Substitutions in a nanobody modelled against a virulence factor domain-containing protein

Target, from the FCB group of bacteria: MIGMAEQTTYQVLYWREIPAQIRVYANSRPKSYQLPERFQLKIDRIAMEEGLANTDAYLEQWRWTDKATREGEPEKVAQQLIEELSSD

Starting nanobody, numbered sequentially rather than by an antibody scheme: EVQLVESGGGQVETGGSLRLSCQASGSDFFTSVAAWFRQRPGKEREFVATILTIGNRITYGSSVKGRFTISRDNAKSTVYLQMNSLKPEDTAVYYCYALTDHGNSWGQGTQVTVSS

The site spans target strands carrying Q21, R23 and W62 to W64, and helices carrying D44, D56 and L59. The nanobody meets it with all three CDR loops, plus framework residues F37 and F47. Every structure and binding outcome here is predicted, not measured. Substitutions are always in the binder, and each trial starts from the best design so far and is compared with it.

Trial 1 is N104->S in CDR3, where the asparagine grazes target E60 and W62. Predicted affinity is maintained, and the substitution is not kept. Serine makes no lasting contact, and binder S32 loses its hydrogen bond to target Q21. Position 104 seems to contribute little.

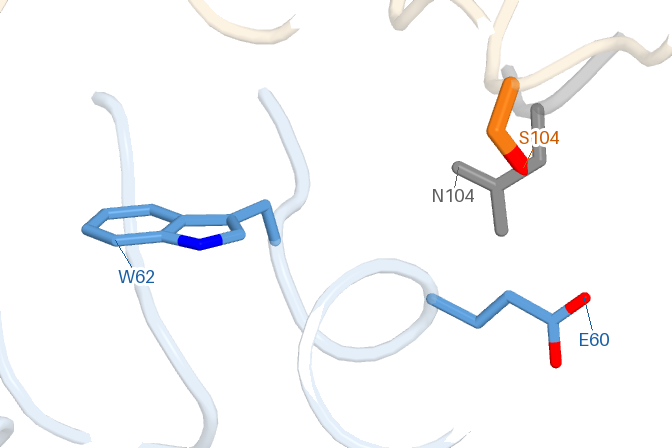
N104->S beside target E60 and W62, with the old side chain gray, the new one orange and target residues blue. Only one of the repeated predictions is pictured each time, with dashes for its possible hydrogen bonds; the text counts only contacts that most of the models share.

Trial 2 is F30->I in CDR1. The phenylalanine rests on target P30 and makes a backbone hydrogen bond to target R23. With isoleucine, modelled binding stays put, so F30 remains. The hydrogen bond goes, but I30 lies against both residues and binder I54 gains target A20. An aromatic ring appears unnecessary here.

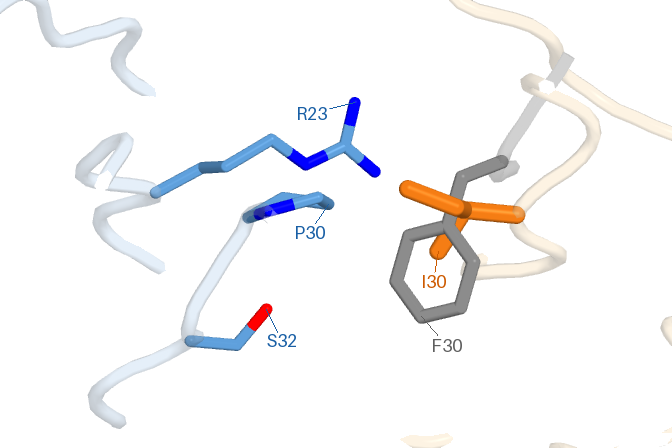
F30->I with target R23, P30 and S32.

Trial 3 is A35->L in CDR1, where alanine lightly touches target L59. The predicted effect is strongly negative, and the binder can no longer be placed reliably. Leucine probably needs more room than this spot offers.

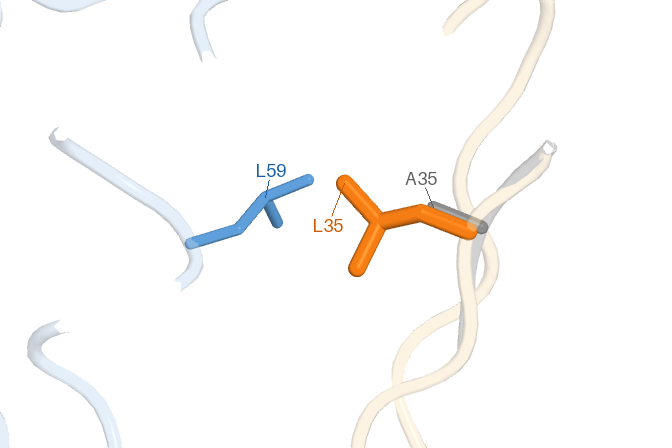
A35->L near target L59, overlaid on the earlier design's pose.

Trial 4 is I54->Q + L99->Y. In CDR2, I54 sits against target L13, Q21 and W62; in CDR3, L99 covers target W62, R63 and W64. The pair sharply lowers predicted affinity, leaving no dependable complex. Added polarity at 54 or bulk at 99 could disturb the contact around the tryptophans, but the two cannot be separated.

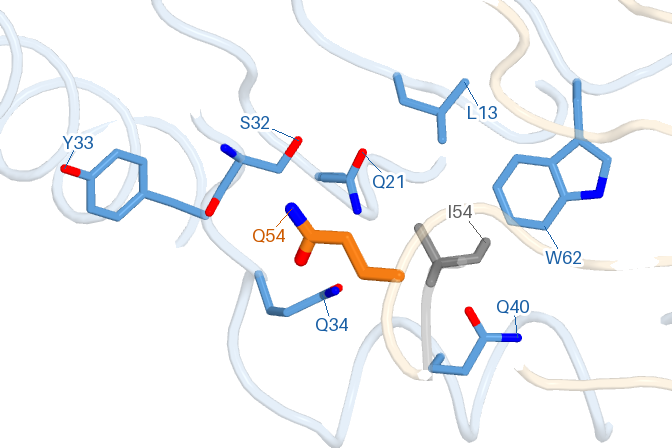
I54->Q among target L13, Q21, Q40 and W62, overlaid on the earlier design's pose.

Trial 5 is T53->S in CDR2, at a threonine that skims target Q21 and Q34. Predicted affinity holds level, and T53 stays. Serine keeps the same faint contacts, so the methyl group seems dispensable, although binder F30 and S32 lose their hydrogen bonds to the target.

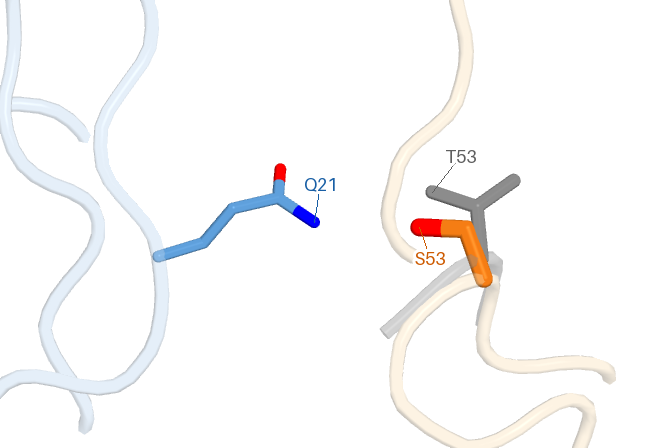
T53->S next to target Q21.

Trial 6 is D101->P in CDR3, where aspartate only brushes target Q11 and W64. Modelled binding goes up, and P101 is carried forward. Its backbone hydrogen-bonds to Q11, and the residue settles against target R23 and W64. Binder S32 trades its hydrogen bond with target Q21 for one with W64, while binder F30 loses its bond to R23. Proline plausibly steadies the loop and offers the tryptophan a compact nonpolar surface.

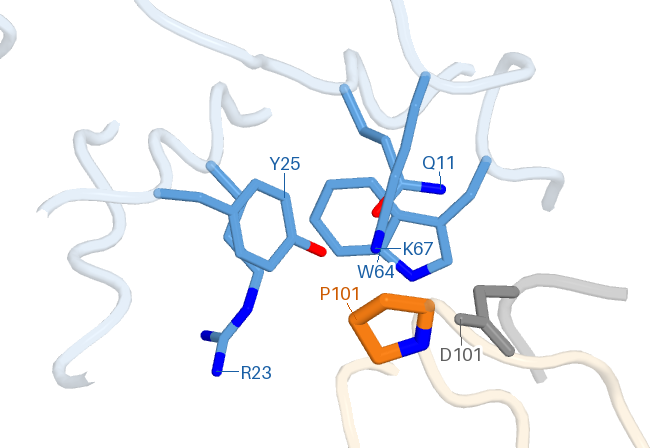
D101->P with target Q11, R23, Y25 and W64.

Trial 7 is T59->A + P101->M. T59, in CDR2, has slight contact with target N54, while P101 engages target Q11, R23 and W64. The computed effect is strongly negative, with no trustworthy binding arrangement. Losing proline's rigidity is a possible cause, though T59->A may contribute.

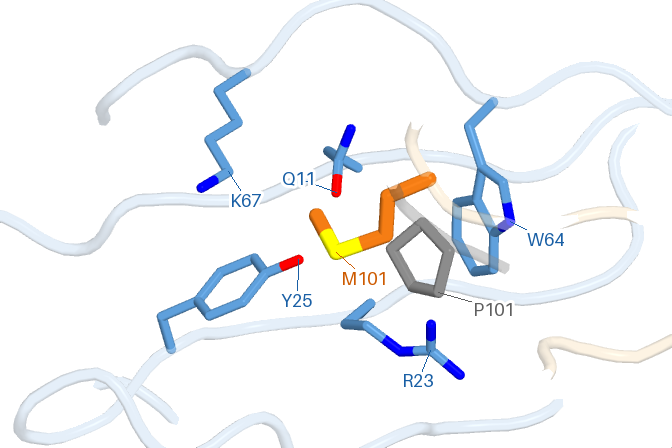
P101->M with target Q11, R23, Y25 and W64.

Trial 8 is R57->K in CDR2. The arginine lies along target Q40 and forms a salt bridge with target D44. Lysine leaves predicted affinity about unchanged and is not adopted. The salt bridge survives, while the Q40 contact and binder L99's contact with target R63 lapse. The positive charge seems to matter more than the group carrying it.

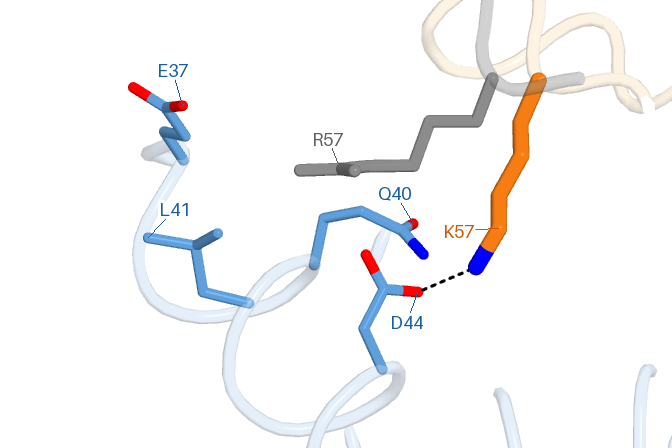
R57->K facing target Q40 and D44.

Trial 9 is T100->V in CDR3, at the fringe of target W64. Predicted affinity decreases steeply, and no convincing complex forms. So faint a contact does not explain this. Valine is similar in size, so the lost hydroxyl may have supported the loop's shape.

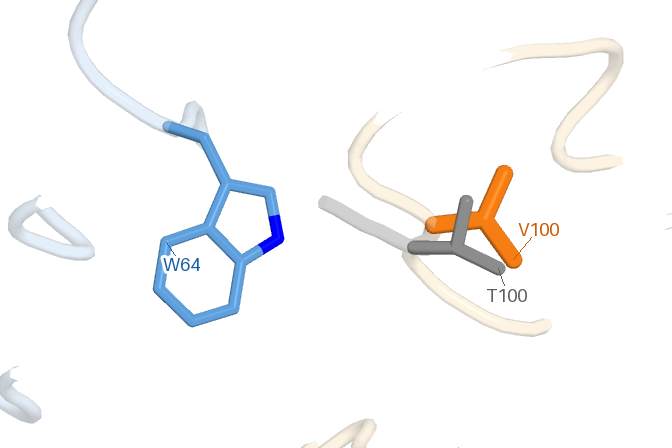
T100->V beside target W64.

Trial 10 is I54->L, with the isoleucine now contacting target A20, Q40 and W62. Modelled binding goes far down, and the binder's placement becomes uncertain. Leucine is about as hydrophobic but branches farther from the backbone, which suggests that shape matters here. That could also account for trial 4.

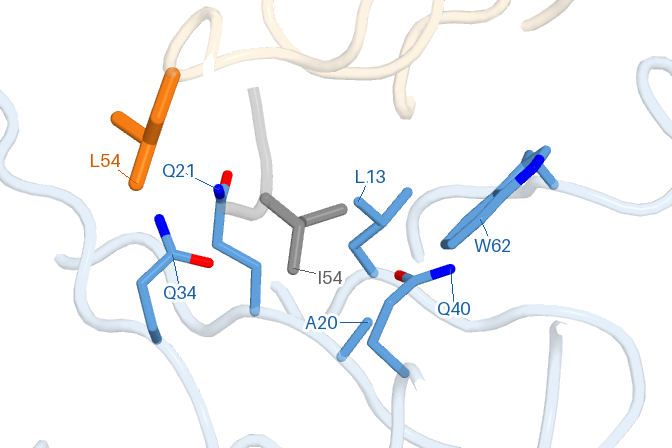
I54->L among target A20, Q40 and W62, overlaid on the earlier design's pose.

Trial 11 is S32->F + P101->R. In CDR1, S32 touches and hydrogen-bonds to target W64, which P101 also contacts along with target Q11 and R23. The predicted effect is strongly negative, without a reliable complex. Two large side chains may crowd W64, and arginine could repel R23, but neither substitution is isolated.

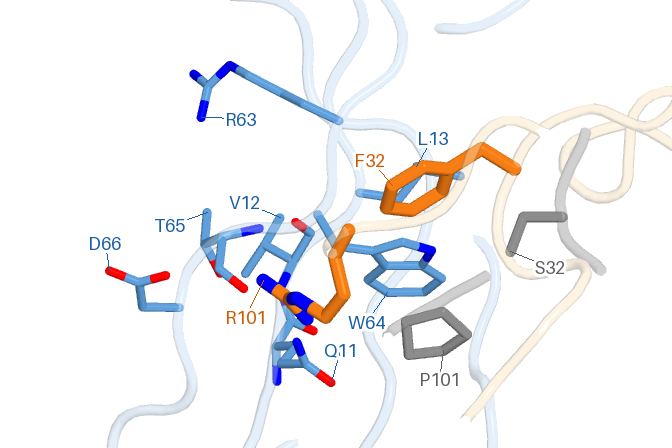
S32->F + P101->R near target Q11, R63 and W64, overlaid on the earlier design's pose.

Trial 12 is G55->L in CDR2, where glycine has no persistent target contact. This raises predicted affinity, and L55 joins P101 in the best design so far. Leucine takes over the contact with target Q40 from binder I54 and R57, and binder Y97 gains target E60. The added side chain probably fills free space beside the Q40 helix.

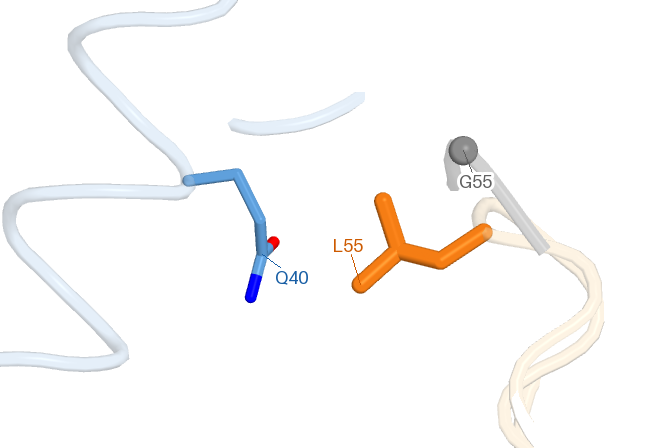
G55->L next to target Q40.

Trial 13 is F30->D + N104->S. F30 now leans on target R23, and N104 grazes target E60. Predicted affinity increases, and both substitutions are kept. D30 retains the R23 contact and adds a salt bridge, S104 makes no lasting contact, and binder Y97 loses its hydrogen bond to the target L59 backbone. The charge pairing is the likelier cause, since N104->S was neutral in trial 1, though F30->D is not tested alone.

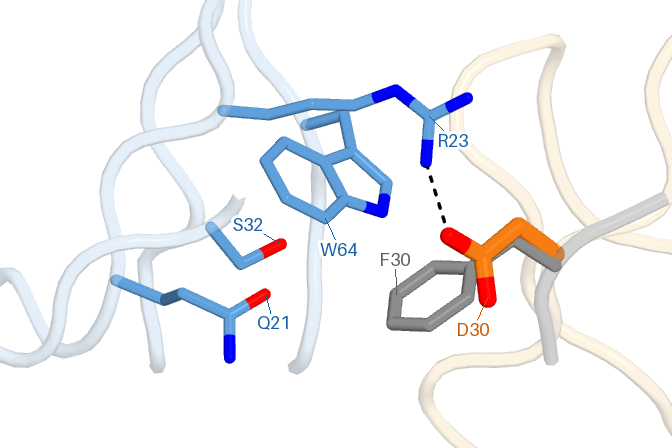
F30->D with target Q21, R23 and W64.

Trial 14 is P101->I, replacing the proline that engages target Q11, R23 and W64. Modelled binding goes down, so proline stays. Isoleucine only skims those residues and target Y25, and the backbone hydrogen bond disappears. Binder D28 also loses a salt bridge to R23, and binder D30 fits less closely against it. Proline's ring geometry, beyond simple hydrophobicity, appears to count.

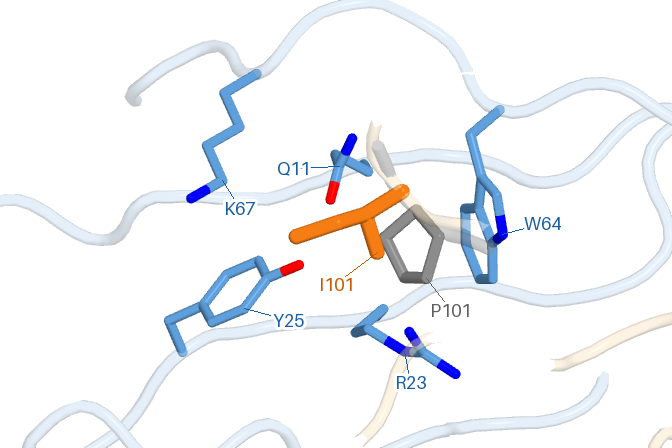
P101->I with target Q11, R23, Y25 and W64.

Trial 15 is A35->L + L99->R. A35 just reaches target L59, and L99 covers target W62 to W64. The computed effect is strongly negative, and the binder finds no dependable position. A charge may suit the tryptophans poorly, but A35->L alone did as badly in trial 3, so little is learned about R99.

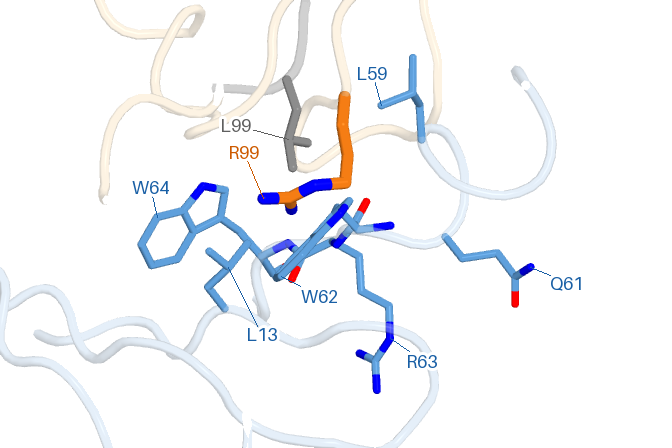
L99->R near target W62, R63 and W64, overlaid on the earlier design's pose.

Trial 16 is R57->G, at the arginine paired with target D44. It greatly lowers predicted affinity, and no credible complex emerges. Glycine cannot form the salt bridge that lysine preserved, which is the likely reason, though it may also loosen CDR2.

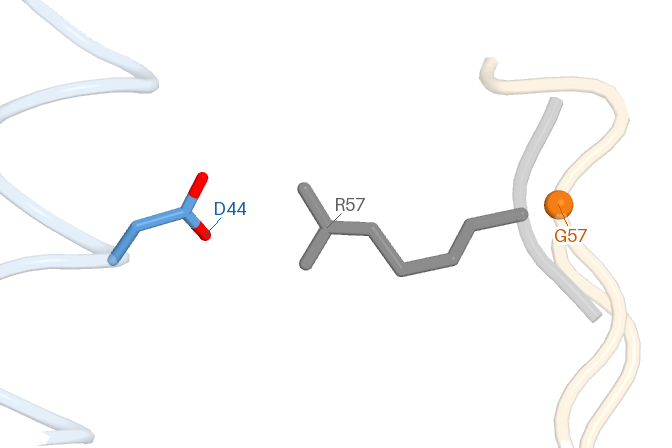
R57->G opposite target D44, overlaid on the earlier design's pose.

Trial 17 is S32->L, where serine hydrogen-bonds to target W64. Predicted affinity decreases, and S32 stays. Leucine touches W64 without the hydrogen bond, while binder D30 loosens against target R23 and binder V33 loses target L59. The bulkier side chain may shift CDR1.

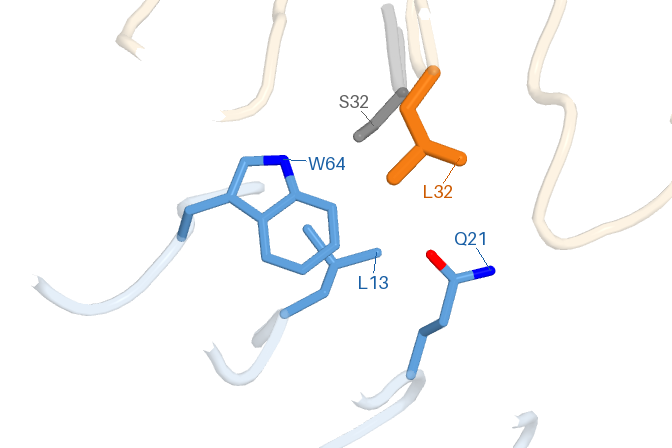
S32->L with target L13, Q21 and W64.

The best design overall comes from trial 13 and carries F30->D + G55->L + D101->P + N104->S. Its predicted binding is far better than that of the starting nanobody, with moderate confidence in the modelled interface.

Final sequence: EVQLVESGGGQVETGGSLRLSCQASGSDFDTSVAAWFRQRPGKEREFVATILTILNRITYGSSVKGRFTISRDNAKSTVYLQMNSLKPEDTAVYYCYALTPHGSSWGQGTQVTVSS

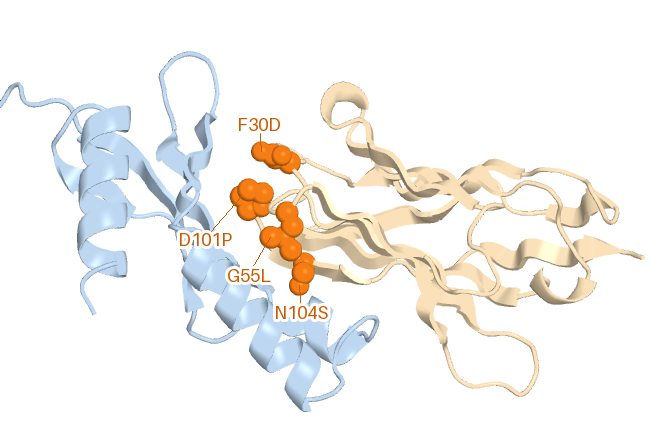
The final complex, with the target pale blue, the binder pale orange and side chains that differ from the start as orange spheres.

For this target, the predictions favor a nonpolar center flanked by matched charges. Binder V33, I54 and L99 cover target W62, while proline at 101 and a small hydrogen-bonding serine at 32 meet target W64. Acidic side chains at binder 28 and 30 pair with target R23, and arginine or lysine at 57 pairs with target D44. Leucine at 55 suits target Q40. Binder F37, Y97 and W106, none of them varied, cover the target helix carrying D56, L59 and E60.

The predictions disfavor leucine at binder 32 or 35, removing the positive side chain at 57, and replacing P101. Even the conservative I54->L and T100->V fare badly in the models, so those positions are best left alone. L99 is a sensible residue to keep as well, although it is never changed on its own.